Engineer: The target is a GIY-YIG nuclease family protein from an Omnitrophica bacterium: MMWYVYLLRCGNGALYTGISIDVATRVQQHQAGKGSSYVRQHGAQDVVYSEPHRTKSEAMKRECEIKGWTRRKKLGLFGTRLVPSA

The starting antibody Fv is: VH: QVQLVQSGAEVKKPGASVKVSCKASGYTSTNNTIHWVRQAPGQGLEWIGKIYTGDGYVHFNQKFEDRATLTVDRSTSTVYMELSSLRSEDTAVYYCAKTKNFAFNYWGQGTTVTVSS VL: DIQMTQSPSSLSASVGDRVTITCRTSGNALKFLAWYQQKPGKAPKLLIYNANSLADAVPSRFSGSGSGTDYTLTISSLQPEDFATYYCQHNGVSPRTFGGGTKVEIK

Structure prediction before any mutation:
Amino acid sequence: MMWYVYLLRCGNGALYTGISIDVATRVQQHQAGKGSSYVRQHGAQDVVYSEPHRTKSEAMKRECEIKGWTRRKKLGLFGTRLVPSA
Amino acid sequence: QVQLVQSGAEVKKPGASVKVSCKASGYTSTNNTIHWVRQAPGQGLEWIGKIYTGDGYVHFNQKFEDRATLTVDRSTSTVYMELSSLRSEDTAVYYCAKTKNFAFNYWGQGTTVTVSS
Amino acid sequence: DIQMTQSPSSLSASVGDRVTITCRTSGNALKFLAWYQQKPGKAPKLLIYNANSLADAVPSRFSGSGSGTDYTLTISSLQPEDFATYYCQHNGVSPRTFGGGTKVEIK
Repeated sequence: MMWYVYLLRCGNGALYTGISIDVATRVQQHQAGKGSSYVRQHGAQDVVYSEPHRTKSEAMKRECEIKGWTRRKKLGLFGTRLVPSA
Repeated sequence: QVQLVQSGAEVKKPGASVKVSCKASGYTSTNNTIHWVRQAPGQGLEWIGKIYTGDGYVHFNQKFEDRATLTVDRSTSTVYMELSSLRSEDTAVYYCAKTKNFAFNYWGQGTTVTVSS
Repeated sequence: DIQMTQSPSSLSASVGDRVTITCRTSGNALKFLAWYQQKPGKAPKLLIYNANSLADAVPSRFSGSGSGTDYTLTISSLQPEDFATYYCQHNGVSPRTFGGGTKVEIK
């Protein structure tokens, strides 16, 4: 049973870090208001990153590490770049 | 009602560029995810890239990274896709799409781009 | 990047038949798997999202199932309006990728 650390882009553009064994179901819970209050307030826009871990403990450790990162460092996980508005 | 209306058909020569617009209406959020997909005649669907309209961040299919540009004009709720250095293989219908639940719930009508000498 | 292998590439069926289309992914798609229907000259239409959730206004004869690397679209009783091409799509993380399509034709 694999645990996944994932990044969720919220409706306000913020990056929410979470863990789950079933990321799709967990994100549905967030969208239904049954998960994080932050995601309920701002909405779920996109799952931008995920990585597998063999144990919950390893996933929680990685989750904690990523939560301490700046937004720019988190963006480095999935190769996004900024372009100016037209 | 969410609607995505695309600009009209284009005929281009090899080496030229094309810029296709996608105007969104029917929702109040300015922070959306707009994707671009193309379909060559008789072929399947090919993802080009996406833009987050709230902050302008983009991600491209590696195949298009050097030739494609995505931009947004928030004042008109319009996203633009530009493809440069056109080749005959770029002949396709180009679609914009908006996500809901991470899938493409809303699609533009398509813009036919023909590249011929 | 997750590649999508869709099968069969085409099939012939009669009205009333049960039709099954499969999509295999090169890595775990985590149920971020969508199915689309496309008719000639038209944009694709979303049928299923999150592997098994029915999109708005889609008839209940359409269903999706699967997890990991194996996903299935089922049409329980084929109707005349269901003759079309069907595509699977991975939509978890970028890049988004589509299957090669399955053309469903009248027998």

Where does it sit?

Analyst: Its heavy-chain loops meet target Arg9 and the strand carrying Gln45, Asp46 and Val47. Its light-chain loops reach that strand, target Tyr4 and the helix bearing Val23 and Ala24. Numbering is sequential along each chain. All structures and binding outcomes here are computed predictions, not measurements.

Engineer: What does heavy-chain G54S do? This CDR-H2 glycine has no steady contact with the target.

Analyst: The modelled interface improves, and this design becomes the parent, the best so far and the base for further replacements. Ser54 hydrogen-bonds to target Arg9, while light-chain Leu30 gains contacts with target Val23 and Ala24. The hydroxyl probably helps by giving the arginine a partner that glycine cannot.

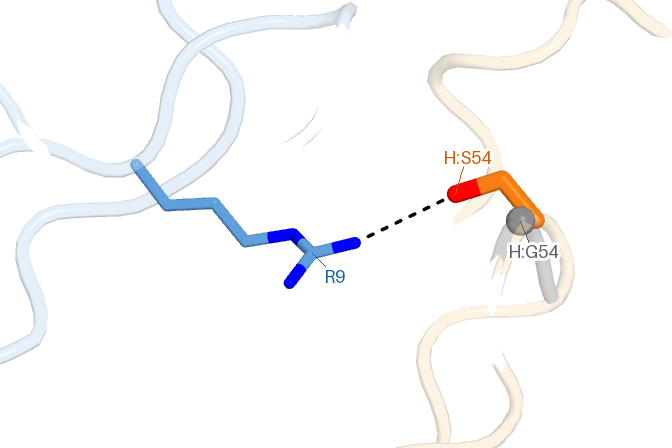
Heavy-chain G54S is shown by target Arg9, with the old side chain gray, the new one orange and target residues blue. Dashes in these pictures mark polar contacts in a single prediction; only those that persist from model to model count as bonds in the text.

Engineer: And heavy-chain K50R/G56V? Lys50 forms a salt bridge with target Asp46, and Gly56 makes a backbone hydrogen bond with target Val83.

Analyst: The pair is predicted to weaken binding, so the parent stays. Val56 keeps the backbone bond, but Arg50 only grazes target Asp46 and Thr80. The lost salt bridge may be the cost, suggesting that positive charge needs the right geometry, though neither replacement is isolated.

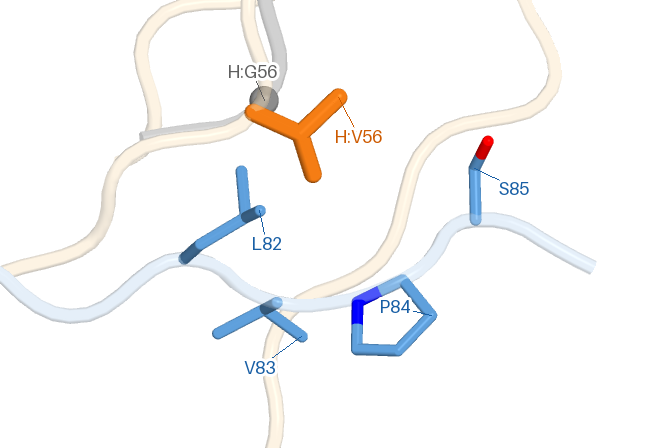
Heavy-chain G56V is shown with target Leu82, Val83, Pro84 and Ser85.

Engineer: What about heavy-chain K50N/Y52R? Besides the Lys50 salt bridge, this involves Tyr52, which lies against target Arg9, Gln45 and Asp46 and hydrogen-bonds to the aspartate.

Analyst: The modelled interface deteriorates, and both are dropped. The antibody shifts, Asn50 has no lasting contact, and Arg52 meets target Gly11. Both positions give up target Asp46, a plausible penalty that gains elsewhere do not repay.

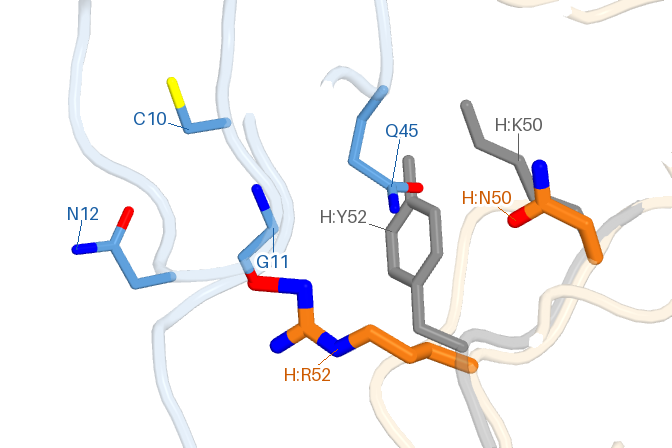
Heavy-chain K50N/Y52R is shown with target Cys10, Gly11, Asn12 and Gln45, the old binder overlaid on the new pose.

Engineer: Next is heavy-chain Y52P/Y57K. Tyr52 has those same contacts, and Tyr57 rests on target Thr80 and Leu82.

Analyst: This design is predicted to bind more tightly and becomes the parent. Pro52 touches target Gln45, and Lys57 has no steady partner. In a shifted pose, heavy-chain Lys50 hydrogen-bonds to the backbone and side chain of target Gln45. Heavy-chain His59 now bonds to target Arg9, which heavy-chain Ser54 and Asp55 release. Removing bulky rings may let the loop settle better against the strand, but the credit belongs to the pair.

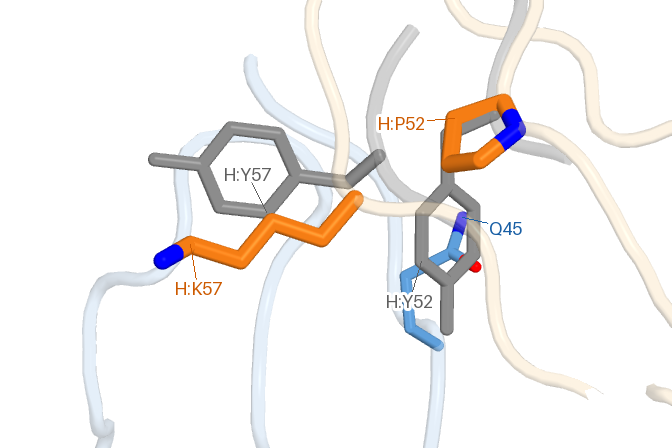
Heavy-chain Y52P/Y57K is shown with target Gln45, the old binder overlaid on the new pose.

Engineer: Take heavy-chain P52Y with light-chain G92Y. Pro52 touches target Gln45, and Gly92 in CDR-L3 shares a backbone hydrogen bond with target Val47.

Analyst: Weaker binding is predicted, and the parent is retained. Tyr52 regains target Arg9 and Asp46, while Tyr92 lies against target Val47 and hydrogen-bonds to target Ser50. However, the pose moves, breaking the bonds from heavy-chain Lys50 to target Gln45 and from heavy-chain His59 to target Arg9. The rings seem to gain contacts at the expense of a better overall fit.

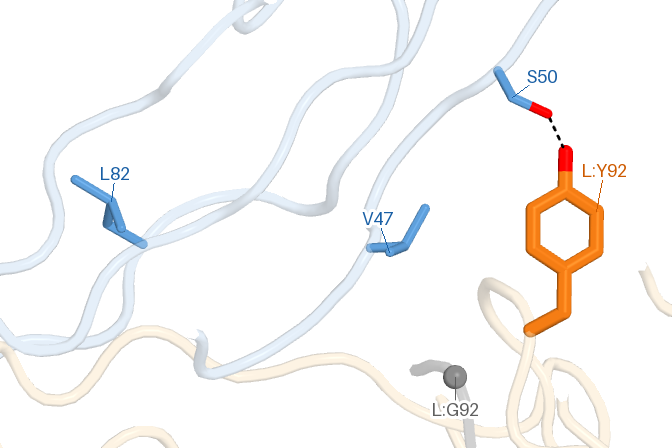
Light-chain G92Y is shown with target Val47, Ser50 and Leu82.

Engineer: How about heavy-chain N105A with light-chain V93K? Asn105 in CDR-H3 has no regular target contact, and Val93 sits against target Asp46.

Analyst: Together they are predicted to strengthen binding, giving a new parent. Ala105 makes no steady contact either, and Lys93 only brushes target Asp46 and Val47. Lysine may suit the nearby negative charge better than valine, but no salt bridge appears, and the contacts do not explain the gain.

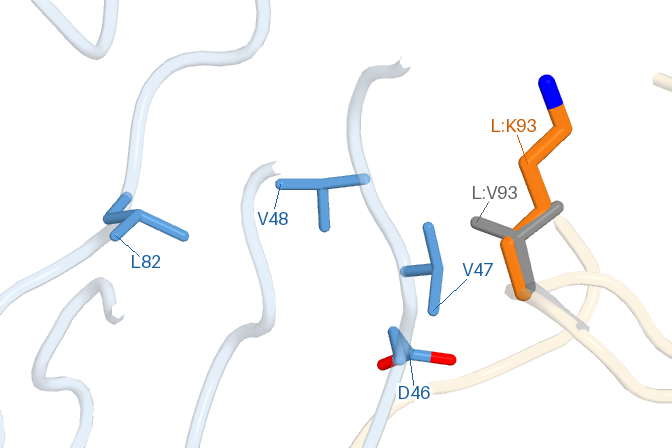
Light-chain V93K is shown with target Asp46, Val47, Val48 and Leu82.

Engineer: What happens with heavy-chain G56A? Gly56 now just skims target Gly11.

Analyst: The modelled interface is essentially unchanged, so the parent stays. Ala56 has no stable contact, although heavy-chain Pro52 settles against target Gln45. There appears to be room for a methyl group but little for it to do.

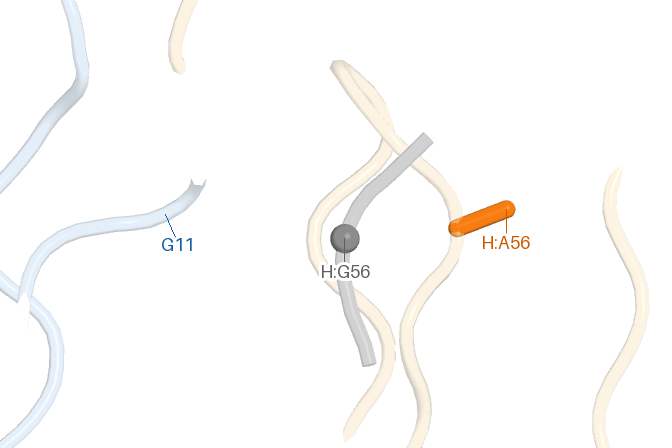
Heavy-chain G56A is shown with target Gly11.

Engineer: Consider heavy-chain F102L with light-chain G92L. Phe102 in CDR-H3 covers target Val27, Ala44 and Gln45, and Gly92 has its backbone bond to target Val47.

Analyst: Predicted binding is about the same, and neither is adopted. Leu102 keeps target Ala44 and Gln45 but loses Val27. Leu92 preserves the backbone bond and adds packing against target Val47. Heavy-chain Lys50 loses its bond to the target Gln45 backbone, and heavy-chain His59 its bond to target Arg9. Gains and losses may cancel.

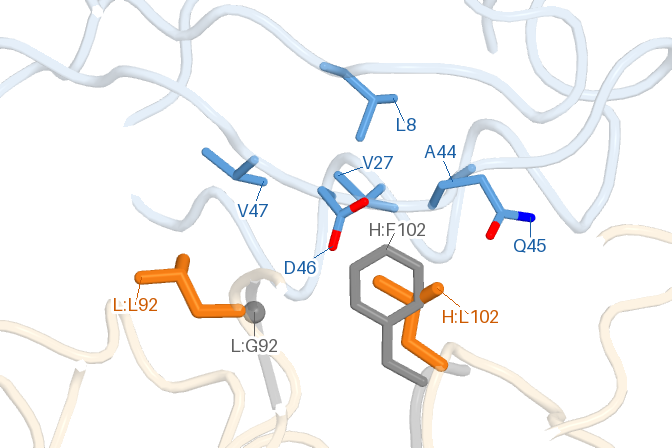
Heavy-chain F102L and light-chain G92L are shown with target Leu8, Val27, Ala44, Gln45, Asp46 and Val47.

Engineer: And heavy-chain N31R with light-chain K93L? Asn31 in CDR-H1 hydrogen-bonds to the backbone of target Arg40 and Gln41, while Lys93 lightly touches target Asp46 and Val47.

Analyst: This variant is predicted to bind more weakly and is set aside. Arg31 holds only the target Gln41 backbone, and Leu93 leans on target Val47 and Val48. The compact amide may fit that backbone better, or the lysine's charge may be missed. This step cannot separate the two.

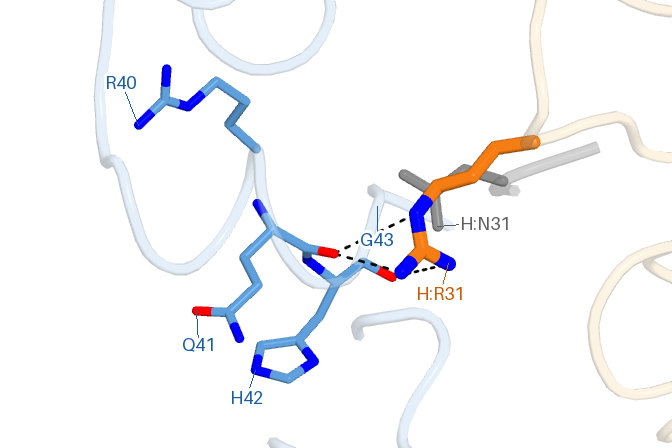
Heavy-chain N31R is shown with target Arg40, Gln41, His42 and Gly43.

Engineer: What if heavy-chain P52Y and light-chain K93V restore those starting residues? In the parent, Pro52 is marginally in contact with target Gln45, as Lys93 is with target Asp46 and Val47.

Analyst: The modelled interface deteriorates, so proline and lysine remain. Tyr52 returns to target Arg9 and Asp46, and Val93 lies along target Val47, Val48 and Tyr49. As with the earlier return to tyrosine, the pose shifts and heavy-chain Lys50 and His59 lose their bonds to target Gln45 and Arg9. That repetition suggests the ring favors a poorer pose, though it never returns alone.

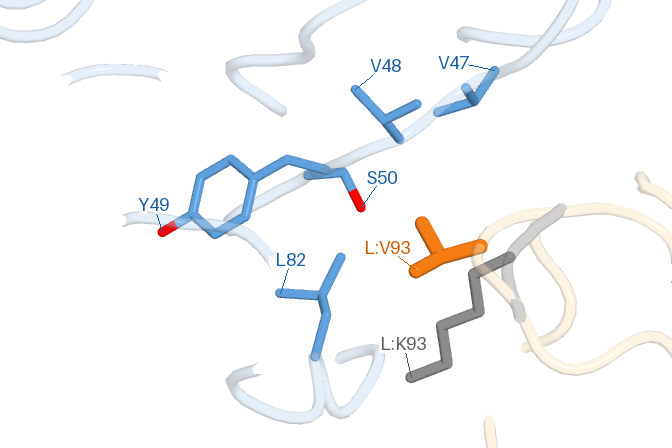
Light-chain K93V is shown with target Val47, Val48, Tyr49, Ser50 and Leu82, the old binder overlaid on the new pose.

Engineer: Now light-chain N28R/G92D. Asn28 in CDR-L1 hydrogen-bonds to target Tyr4, and Gly92 to the target Val47 backbone.

Analyst: The pair is predicted to weaken binding greatly and is discarded. No reliable pose emerges, so there are no new contacts to read. Aspartate might be unwelcome near target Asp46 and the nonpolar Val47, or arginine might disrupt the bond to target Tyr4, but both ideas are conjecture.

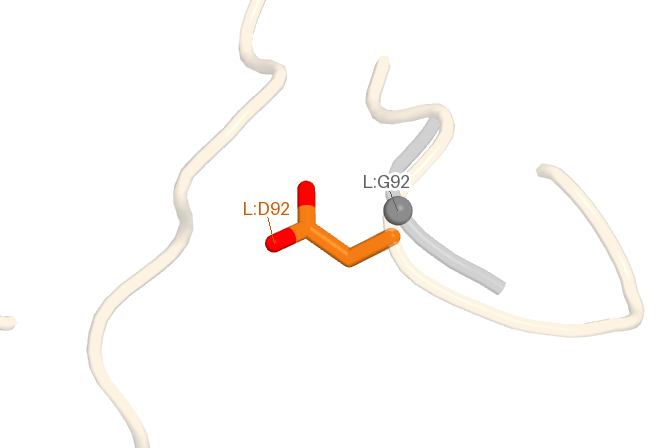
Light-chain G92D is overlaid on the parent's pose, with no target residue close enough to draw.

Engineer: What about heavy-chain N32Y with light-chain F32L? Asn32 has no steady target contact, while Phe32 lies across target Val23, Ala24, Val27 and Val47.

Analyst: The modelled interface deteriorates sharply, and the parent stands. The pose shifts, and Tyr32 finds no lasting partner. Leu32 reaches target Ala24 and Val47 but loses Val23 and Val27. Leucine is probably too small to span this hydrophobic patch, although the tyrosine could contribute to the loss.

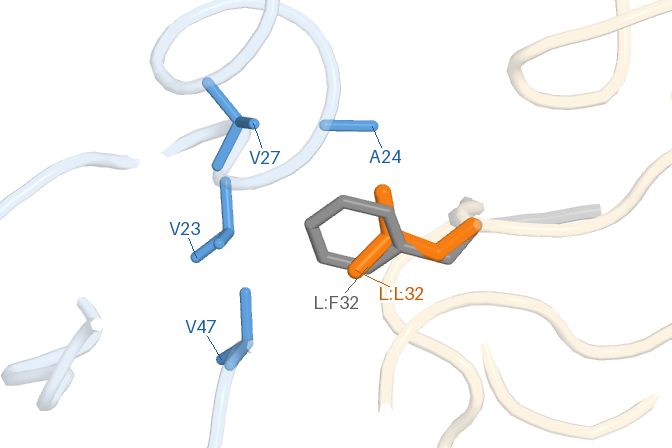
Light-chain F32L is shown with target Val23, Ala24, Val27 and Val47.

Engineer: And light-chain F32Y alone, replacing the phenylalanine on that same patch?

Analyst: Far weaker binding is predicted, so phenylalanine stays. The variant has no dependable pose. The only addition is a hydroxyl, which plausibly crowds the patch or ends up among nonpolar side chains with no hydrogen-bond partner.

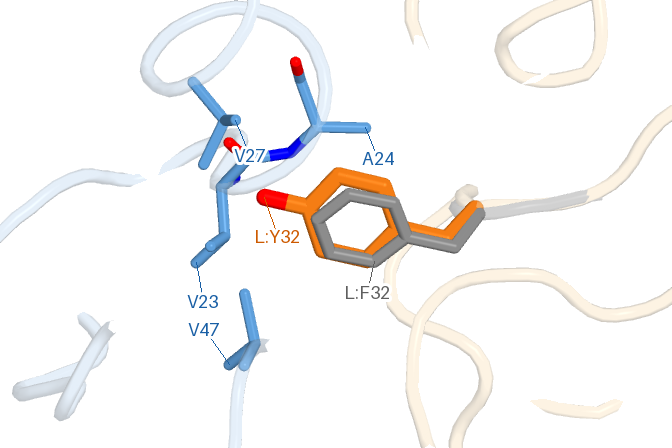
Light-chain F32Y is overlaid on the parent's pose with target Val23, Ala24, Val27 and Val47.

Engineer: How does heavy-chain N31T fare with light-chain F32L? Asn31 bonds to the backbone of target Arg40 and Gln41, and Phe32 covers the hydrophobic patch.

Analyst: It is predicted to bind much more weakly and is not kept. Thr31 trades those bonds for packing against target His42 and Gly43, and Leu32 again misses target Val23 and Val27. Bonds to the target Gln45 backbone and Arg9 also disappear. Threonine may share the blame, but every replacement of light-chain Phe32 accompanies a large predicted loss, suggesting a need for both its size and its nonpolar surface.

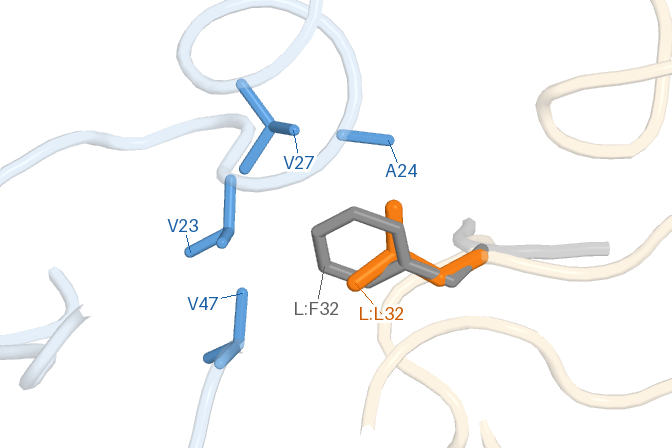
Light-chain F32L is shown beside target Val23, Ala24, Val27 and Val47.

Engineer: What does light-chain Y49E do? This framework tyrosine only grazes target Gln28.

Analyst: The modelled interface holds about level, and the parent stays. Glu49 is just as loosely in touch with target Gln28. Heavy-chain Pro52 gains packing against target Gln45, and heavy-chain Asn101 a hydrogen bond to target Gln31, without clear benefit. The position is probably too peripheral to matter much.

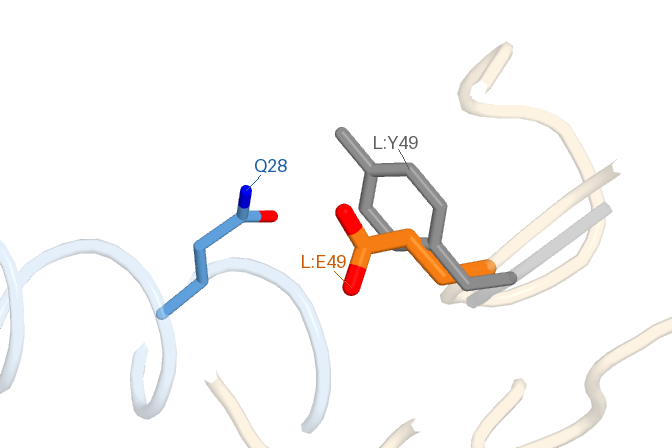
Light-chain Y49E is shown with target Gln28.

Engineer: Which design is best overall?

Analyst: The one carrying heavy-chain Y52P/G54S/Y57K/N105A and light-chain V93K. It is predicted to bind far more tightly than the start, with a confidently modelled interface.

Its sequence is: VH: QVQLVQSGAEVKKPGASVKVSCKASGYTSTNNTIHWVRQAPGQGLEWIGKIPTSDGKVHFNQKFEDRATLTVDRSTSTVYMELSSLRSEDTAVYYCAKTKNFAFAYWGQGTTVTVSS VL: DIQMTQSPSSLSASVGDRVTITCRTSGNALKFLAWYQQKPGKAPKLLIYNANSLADAVPSRFSGSGSGTDYTLTISSLQPEDFATYYCQHNGKSPRTFGGGTKVEIK

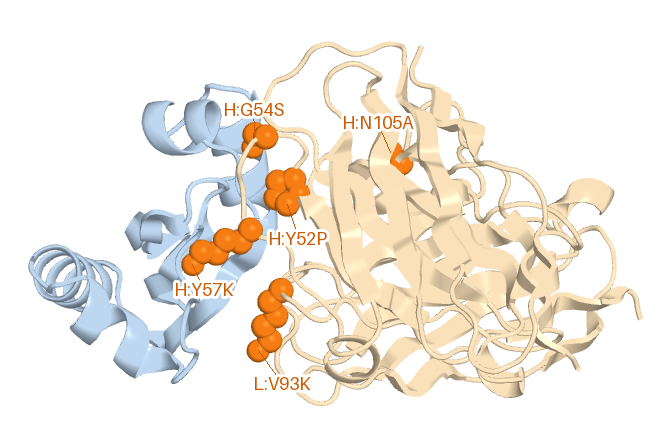
The whole final complex is shown with the target pale blue, the binder pale orange and side chains that differ from the start as orange spheres.

Engineer: So what does this target want from a binder?

Analyst: The predictions most clearly favor phenylalanine at light-chain position 32, covering target Val23, Ala24, Val27 and Val47. They also favor positive and polar partners for the strand. Heavy-chain Lys50 and light-chain Arg96 form salt bridges with target Asp46 and hydrogen-bond to Gln45, while light-chain Gly92 bonds to the target Val47 backbone.

Around that core, the favored design places amides at heavy-chain 31 and light-chain 28, facing the target Arg40 and Gln41 backbone and Tyr4 respectively. Heavy-chain His59 meets target Arg9, light-chain Lys31 pairs with target Asp22, and heavy-chain 102 supplies a hydrophobic side chain. Proline at heavy-chain 52 and lysine at light-chain 93 are preferred, though only on evidence from paired replacements.

The predictions argue against shrinking light-chain Phe32 or adding a hydroxyl to it. More tentatively, they disfavor replacing heavy-chain Lys50 or Asn31, putting bulk at heavy-chain 52, and introducing charges at light-chain 28 and 92 together.